Biochemist: Our target is a DUF4890 domain-containing protein from Flavobacteriaceae, possibly one domain of a longer chain. The binder is a nanobody. Both are numbered sequentially along the chain shown.

Target sequence: MKKLLFTLLLIGGMSISAHAQSDKIKEKAAEKTEELNAQIIAGDASLALSDEQKEQLSAIYTEMLTAMKKVRKNDGDQEEMKEARKEYNKRIFGEILTKEQRKARRAGKDE

Starting nanobody: DVQLVESGGGLVQPGGSLRLSCAASESISSKYDMAWYRQGPGEQRELVAVILPNGNTGYADSVKGRFTISRDNAKNMVYLLMSNLRPEDTAVYYCNRVGRTPWGQGTQVTVSS

This is the structural model for those sequences.
Amino acid sequence: MKKLLFTLLLIGGMSISAHAQSDKIKEKAAEKTEELNAQIIAGDASLALSDEQKEQLSAIYTEMLTAMKKVRKNDGDQEEMKEARKEYNKRIFGEILTKEQRKARRAGKDE
Amino acid sequence: DVQLVESGGGLVQPGGSLRLSCAASESISSKYDMAWYRQGPGEQRELVAVILPNGNTGYADSVKGRFTISRDNAKNMVYLLMSNLRPEDTAVYYCNRVGRTPWGQGTQVTVSS
């Protein structure tokens, strides 16, 4: 009983307009996280993302997509979009993924 | 956009085999990461197998060595060959592009007892 009420309270306590937009970006961030994990697993399934890494990556992708949306809203071109992503990709691949996970991802994607 | 229809599920005994099929409305094998997922009774949907555009595959540890994902570009099909099935493999199986919604109806696999 009480656990179901806590779930409903979280849904009801937030602005629908602001949270609908935020939820859409968070959903896309989760998609990017899942795509990254699939690429790693294809190289070495033992190196799948941990739950902590998935949370960190989803947060970073949310920030990145928010930044890219702002660039797009200000009529930014493809080069400005690329620049906006650059620091986030550096964090993702340089800070969150291990060296072994980066190697596994490359192996999964190898042409 | 792309329609994905799962089929091939059924009731099998432990140790049995099934081949699931995923029919796509357009070519998917050269463009997209494709995956099979499953959702057991009272469980969260979990990734089972993935196939990348380059043909490389990955598997969840629980099915590695027993399941094989494949595709047929000429038929716009993705397959999951399931061998040595166990009661814990009982689930609704879904095919999708990695990370995409919505989900189809899925196909029920039931491994007896």
């Amino acid at each position: 009983m009480k656990k179901l009420l806590f779930t409903l309270l979280l849904i009801g306590g937030m602005s629908i307009s602001a949270h609908a937009q935020s939820d859409k970006i968070k959903e896309k961030a989760a998609e990017k996280t899942e795509e990254l994990n699939a690429q790693i697993i294809a190289g070495d399934a033992s190196l799948a993302l941990s739950d902590e890494q998935k949370e960190q990556l989803s947060a970073i992708y949310t920030e990145m997509l928010t930044a890219m949306k702002k660039v797009r809203k200000n009529d930014g071109d493809q080069e400005e979009m690329k620049e906006a992503r650059k620091e986030y990709n550096k964090r993702i691949f340089g800070e969150i993924l291990t060296k072994e996970q980066r190697k596994a991802r490359r192996a999964g994607k190898d042409e | 956009d792309v329609q994905l229809v799962e089929s091939g599920g059924g009731l099998v005994q432990p140790g049995g085999s099934l081949r699931l099929s995923c029919a796509a409305s357009e070519s998917i094998s050269s463009k997209y990461d494709m995956a099979w997922y499953r959702q057991g009774p009272g469980e969260q949907r979990e990734l089972v197998a993935v196939i990348l555009p380059n043909g490389n595959t990955g598997y969840a540890d629980s099915v590695k060595g027993r399941f094989t994902i494949s595709r047929d570009n000429a038929k716009n099909m993705v397959y999951l060959l399931m061998s040595n099935l166990r009661p814990e493999d009982t689930a609704v199986y879904y095919c999708n592009r990695v990370g995409r919604t919505p989900w189809g109806q899925g196909t029920q696999v039931t491994v007896s007892s």

How does the starting design sit on the target?

Structural biologist: No trustworthy placement emerges, so I can't assign contacts to any of its residues. Bear in mind that the poses and binding changes we discuss are all computed, read from how a structure prediction model rates each variant's interface, and nothing here has been measured. Whether any design really binds is unknown.

Biochemist: Then take Gly99→Thr, in CDR3. The old glycine has no contact we can assign. I would appreciate it if you could let me know whether this substitution tends to improve or spoil binding.

Structural biologist: It is predicted to do neither, so the starting design remains the baseline. The threonine design has no reliable placement either, so the contacts can't say what a side chain does here.

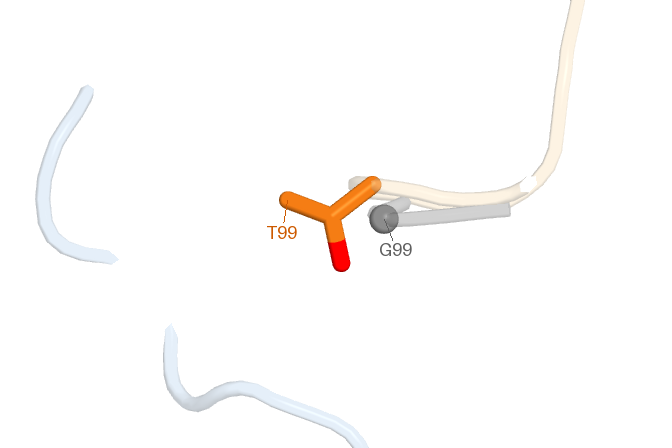
Close-up of Gly99→Thr, old side chain gray and new one orange, with no target residue (these would be blue) close enough to be drawn. Dashes in these pictures mark polar contacts in a single prediction; a bond that most other predictions lack is treated as absent in the text.

Biochemist: Next is Tyr59→Asp, in CDR2. Again, the tyrosine has no assignable contact. Is this design better, worse or the same as the baseline for binding?

Structural biologist: Better, and by a large margin, according to the prediction. It becomes the new baseline, and the nanobody now has a defined place on the target. Asp59 itself only grazes the target's Ile41 and Ala45, so its own contacts don't explain so large a gain.

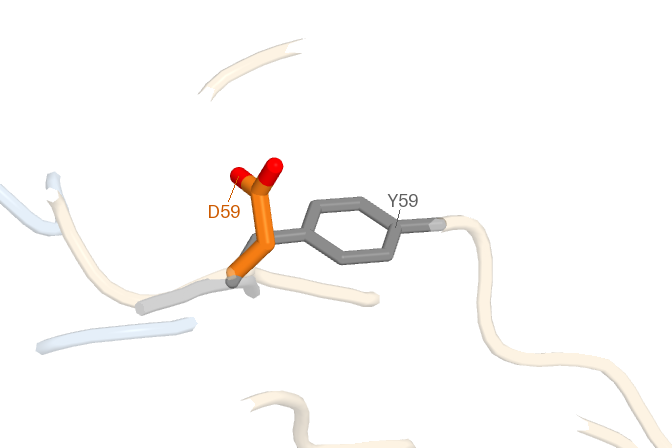
Close-up of Tyr59→Asp, with no target residue close enough to be drawn.

Biochemist: Those two neighbours are hydrophobic, so consider Asp59→Ile. Is it deleterious to binding?

Structural biologist: Yes, it is predicted to be deleterious, and the baseline keeps Asp59. Ile59 has the same glancing contact with Ile41 and Ala45. The contacts don't account for the loss; they show only that a greasy side chain finds no extra grip here.

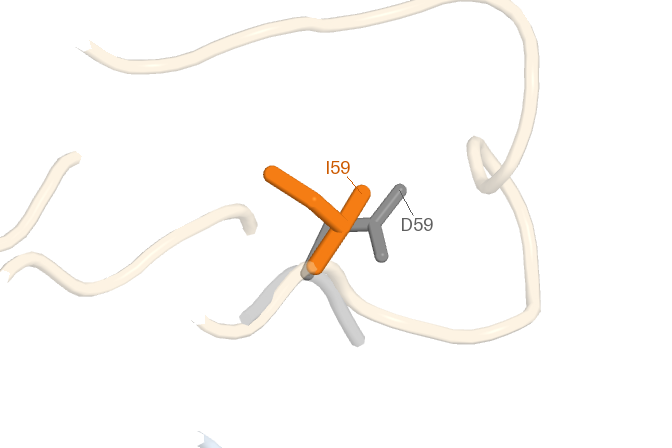
Close-up of Asp59→Ile, with no target residue close enough to be drawn.

Biochemist: Also in CDR2, Leu52 nestles against the target's Ala38, Gln39, Ala42 and Gly108. What is Leu52→Tyr likely to do to binding?

Structural biologist: Diminish it severely, the model predicts, so leucine stays. The placement is no longer reliable, and those contacts can't be counted on. Tyrosine is larger and more polar than leucine, which probably suits this mostly small, nonpolar surface less well.

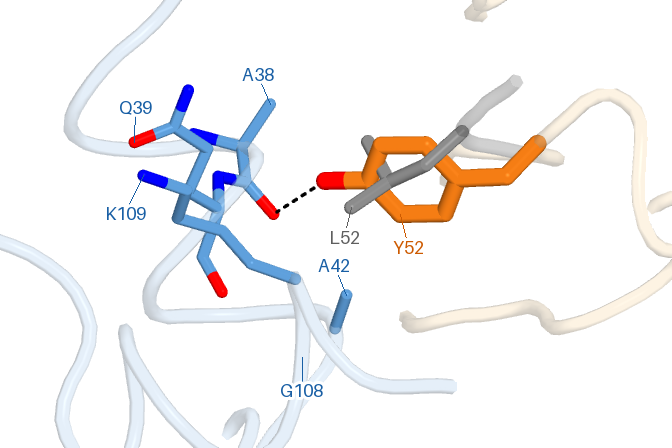
Close-up of Leu52→Tyr, with target residues Ala38, Gln39, Ala42, Gly108 and Lys109.

Biochemist: Asn56, in CDR2, hydrogen-bonds through its side chain to the target's backbone at Ala107, Gly108 and Asp110. A colleague thinks the Asn56→Arg design binds more poorly than the baseline. Is that true?

Structural biologist: Your colleague is right as far as the prediction goes: binding is much poorer, and the baseline is unchanged. Arg56 does gain a salt bridge with the target's Glu111, but the backbone hydrogen bonds disappear. The new charge pair apparently doesn't make up for them.

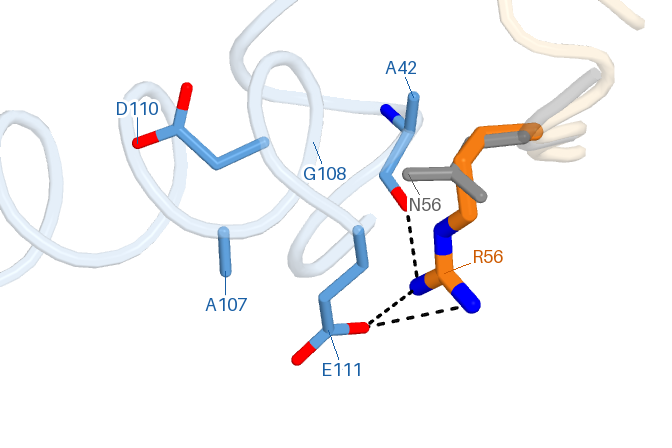
Close-up of Asn56→Arg, with target residues Ala42, Ala107, Gly108, Asp110 and Glu111.

Biochemist: Back to Leu52, which lies against Ala38, Gln39, Ala42 and Gly108. Does Leu52→His tend to improve or spoil binding?

Structural biologist: It is predicted to spoil it, again by a wide margin, so Leu52 remains. The modelled placement becomes unreliable here too. Histidine is not much larger than leucine, so polarity may matter as much as size: both rings tried here are more polar than the side chain they replace.

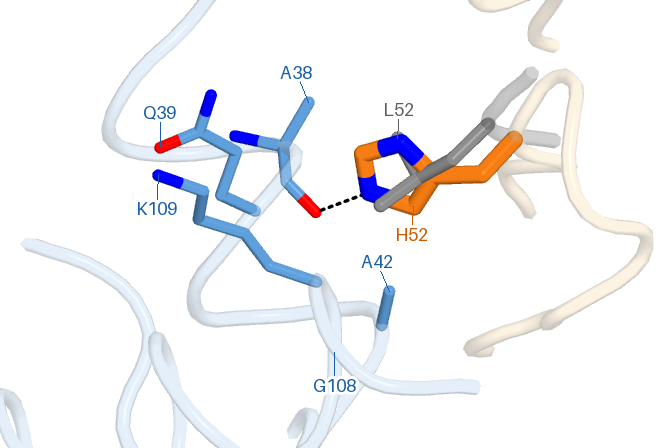
Close-up of Leu52→His, with target residues Ala38, Gln39, Ala42, Gly108 and Lys109.

Biochemist: In CDR3, Val98 rests against the target's Glu34, Glu35 and Ala38. Is the Val98→Leu design better, worse or the same as the baseline?

Structural biologist: Much worse, by the prediction, and valine is kept. No dependable set of contacts remains. Leucine is just as hydrophobic but slightly larger, so the likely problem is room rather than polarity.

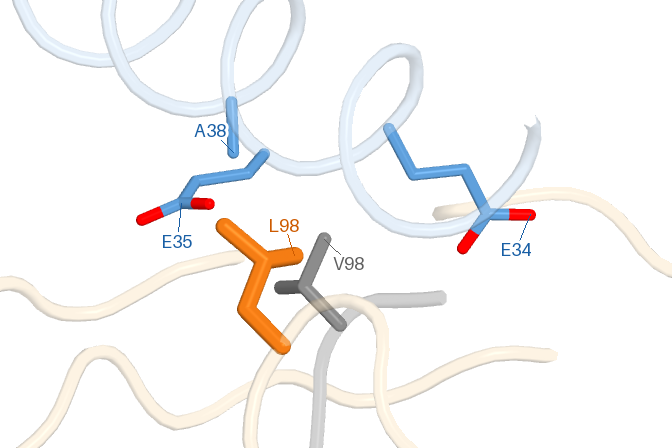
Close-up of Val98→Leu, with target residues Glu34, Glu35 and Ala38.

Biochemist: Arg100, also in CDR3, lies along the target's Glu31 and forms a salt bridge with it. Is Arg100→Tyr deleterious?

Structural biologist: Yes, the model expects weaker binding, and the baseline holds. Tyr100 has no lasting contact with the target, and Leu52 loses its contact with Gln39. Tyrosine has no positive charge to pair with Glu31, which probably accounts for at least part of the loss.

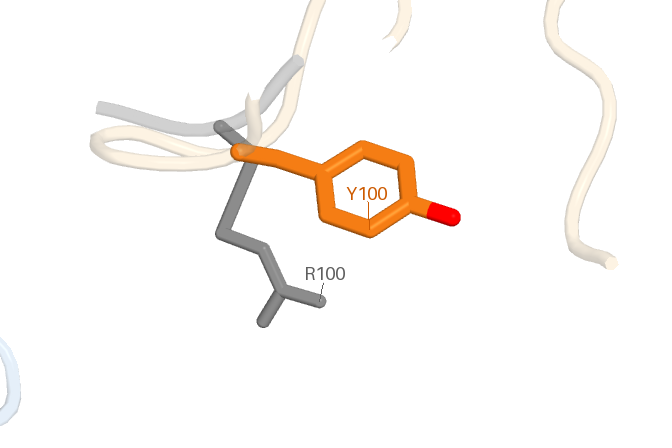
Close-up of Arg100→Tyr, with no target residue close enough to be drawn.

Biochemist: Let's return to Asp59, with its light touch on Ile41 and Ala45. What is Asp59→Leu likely to do to binding?

Structural biologist: Diminish it, according to the prediction, so aspartate stays. Leu59 makes the same slight contact with the same two residues. As with isoleucine, the contacts leave the loss unexplained, though both hydrophobic replacements fall short of the acid.

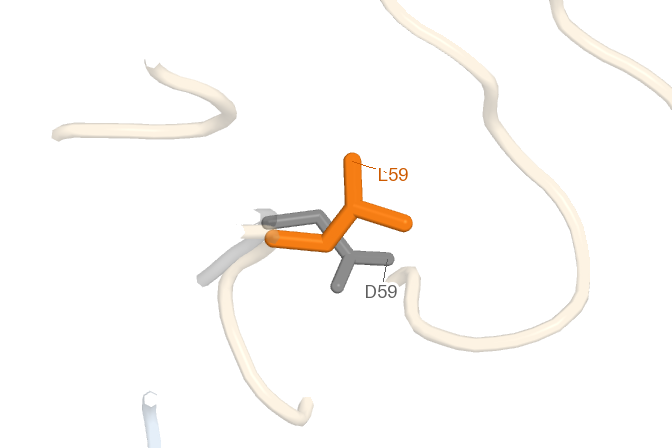
Close-up of Asp59→Leu, with no target residue close enough to be drawn.

Biochemist: Its neighbour Gly58 just meets the target's Ile41 and Ala42. My colleague thinks Gly58→Pro binds more poorly than the baseline. Do you agree?

Structural biologist: The prediction does, and strongly; glycine is retained. The design loses its well-defined placement. Proline is bulkier and more rigid than glycine, and either property could be the trouble.

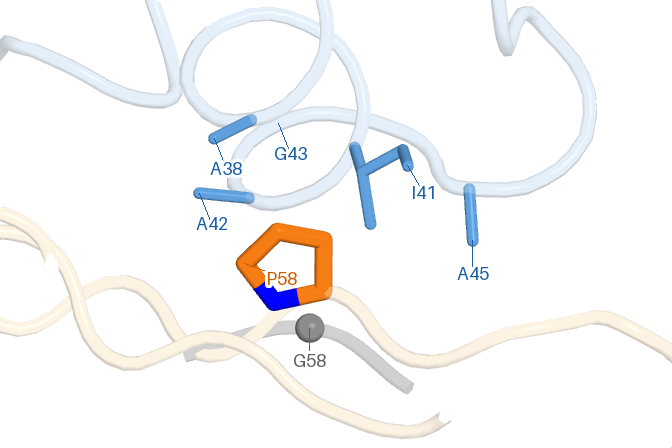
Close-up of Gly58→Pro on the earlier design's pose, with target residues Ala38, Ile41, Ala42, Gly43 and Ala45.

Biochemist: Asn54, in CDR2, hydrogen-bonds through its side chain to the target's backbone at Gly108, Lys109 and Asp110, and lies against Glu111. Would Asn54→Thr improve or spoil binding?

Structural biologist: Spoil it, the model predicts, though this isn't among the severe losses. The baseline keeps asparagine. Thr54 holds on to the backbone hydrogen bond at Gly108 and touches Lys109 and Glu111, but the bonds at Lys109 and Asp110 are gone. Threonine's smaller polar group probably replaces asparagine's amide only in part.

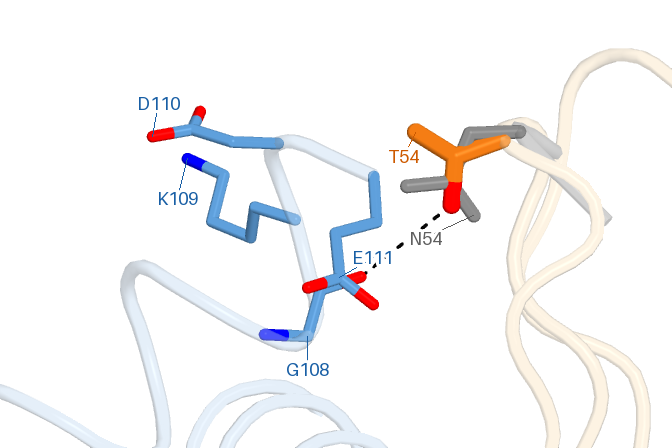
Close-up of Asn54→Thr, with target residues Gly108, Lys109, Asp110 and Glu111.

Biochemist: Now Arg100 again, the salt-bridge partner of the target's Glu31. Is Arg100→Thr better, worse or the same as the baseline?

Structural biologist: Far worse, on the prediction, so arginine stays. No reliable placement survives. Threonine is short and uncharged, so it can't replace the salt bridge, and neither could tyrosine.

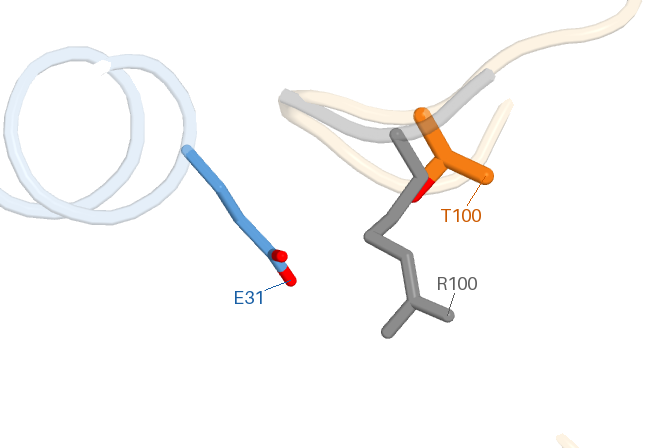
Close-up of Arg100→Thr, with target residue Glu31.

Biochemist: Arg97, in CDR3, has no lasting contact with the target in the baseline. Is Arg97→Gln deleterious, then?

Structural biologist: Yes, strongly so by the prediction, and Arg97 is kept. The placement becomes unreliable. The baseline contacts don't explain this. Glutamine is polar but uncharged, so losing a positive charge near an acidic stretch of the target may be part of it.

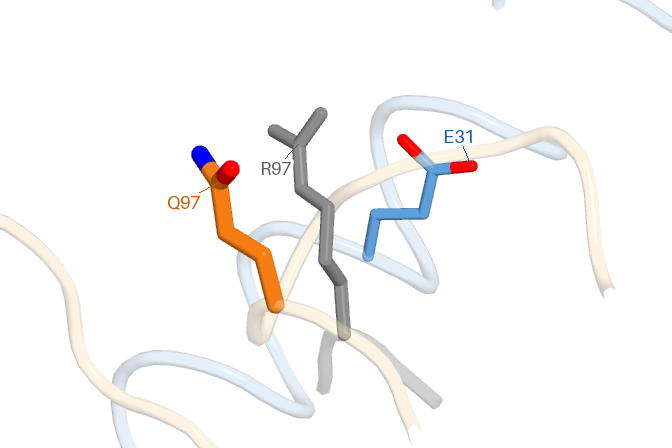
Close-up of Arg97→Gln, with target residue Glu31.

Biochemist: What about Gly58→Leu, where the glycine only skims Ile41 and Ala42? What is that likely to do?

Structural biologist: Diminish binding greatly, the model suggests, so the glycine stays. Once more the placement is lost. Leucine is flexible where proline is rigid, yet both fail, which points to added bulk as the shared difficulty.

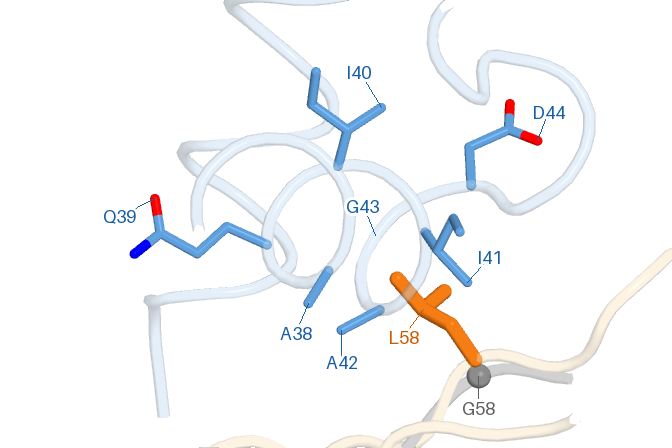
Close-up of Gly58→Leu on the earlier design's pose, with target residues Ala38, Gln39, Ile40, Ile41, Ala42, Gly43 and Asp44.

Biochemist: Val50, at the start of CDR2, sits against the target's Ala38 and Ile41. Is it true that Val50→Trp binds more poorly than the baseline?

Structural biologist: Yes, much more poorly in the prediction, and valine is retained. The model no longer settles on a dependable pose. Tryptophan is hydrophobic too, but far larger, so it probably doesn't fit the space valine fills.

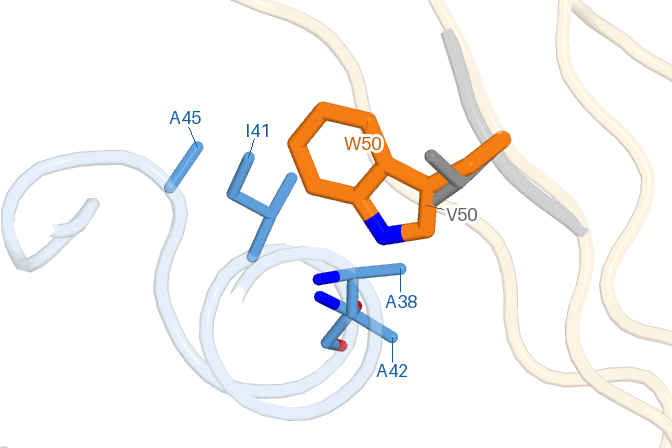
Close-up of Val50→Trp on the earlier design's pose, with target residues Ala38, Ile41, Ala42 and Ala45.

Biochemist: Then Asn56→Leu, replacing the side chain that bonds to the backbone of Ala107, Gly108 and Asp110. Does it improve or spoil binding?

Structural biologist: It is predicted to spoil it badly, so Asn56 stays. The placement is lost. Leucine is close to asparagine in size but can't form hydrogen bonds through its side chain, which is the likely reason.

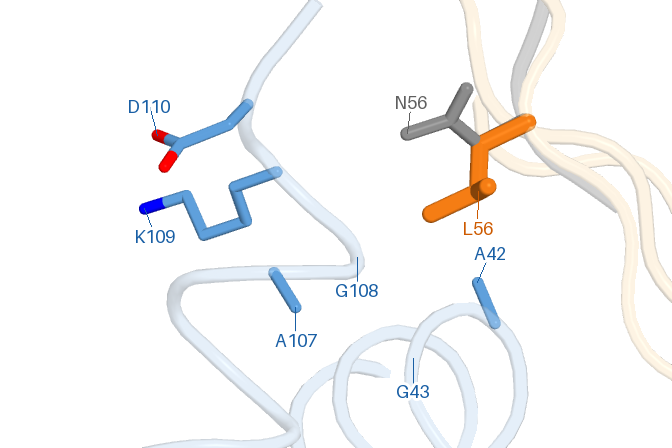
Close-up of Asn56→Leu on the earlier design's pose, with target residues Ala42, Gly43, Ala107, Gly108, Lys109 and Asp110.

Biochemist: Over in CDR1, Asp33 lightly touches the target's Glu35, Ala38 and Gln39. Is Asp33→Tyr better, worse or the same as the baseline?

Structural biologist: Better, the model predicts, so it replaces the baseline. Tyr33 lies snugly against the same three residues and hydrogen-bonds to Gln39. Elsewhere, Arg97 gains a salt bridge with Glu31 and Asp61 meets Ser46, while Leu52 loses Gly108 and Asn54 gives up some contacts, including Glu111. Removing a negative charge beside Glu35 and adding a broad aromatic surface probably both help.

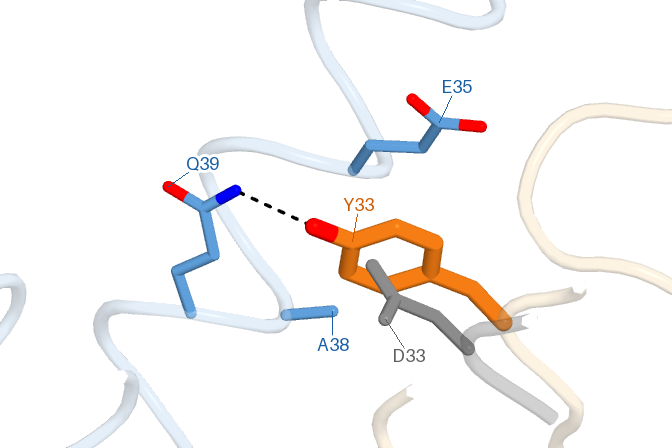
Close-up of Asp33→Tyr, with target residues Glu35, Ala38 and Gln39.

Biochemist: Which design is best overall, and what does this target want from a binder?

Structural biologist: The best is the starting nanobody with Tyr59→Asp and Asp33→Tyr, predicted to be far better than the start and placed with confidence.

Final nanobody: DVQLVESGGGLVQPGGSLRLSCAASESISSKYYMAWYRQGPGEQRELVAVILPNGNTGDADSVKGRFTISRDNAKNMVYLLMSNLRPEDTAVYYCNRVGRTPWGQGTQVTVSS

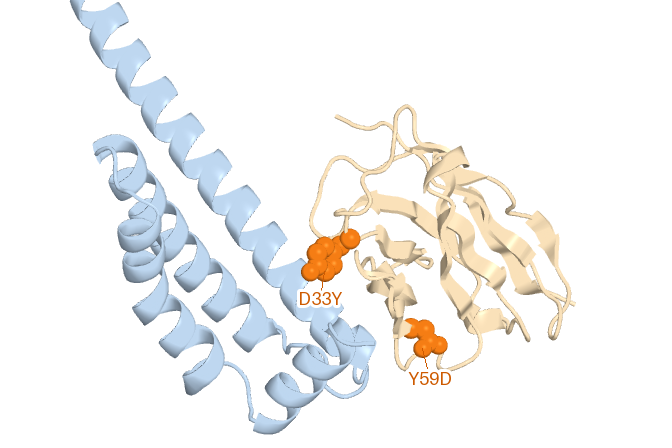
The whole final complex, target pale blue and binder pale orange, with the side chains that differ from the start as orange spheres.

Structural biologist: The predictions favor three kinds of contact. Along the target's helix from Glu31 to Ala42, they favor compact hydrophobic side chains, with Val50, Leu52 and Val98 in place; avoid a larger residue at 50 or 98, and a polar ring at 52. Tyr33 adds aromatic contact and a hydrogen bond to Gln39.

At the acidic end of that helix, keep arginine at 97 and 100, since both pair with Glu31 in the final model and every uncharged replacement tried there is predicted to lose.

Around Gly108 to Asp110, keep asparagine at 54 and 56 to hydrogen-bond with the target's backbone. At 56, even a new salt bridge doesn't compensate.

Leave Gly58 without a side chain. Asp59 is favored over tyrosine, isoleucine and leucine, though its contacts don't say why. Position 99 remains open, because threonine was compared only in the starting design, which had no reliable pose.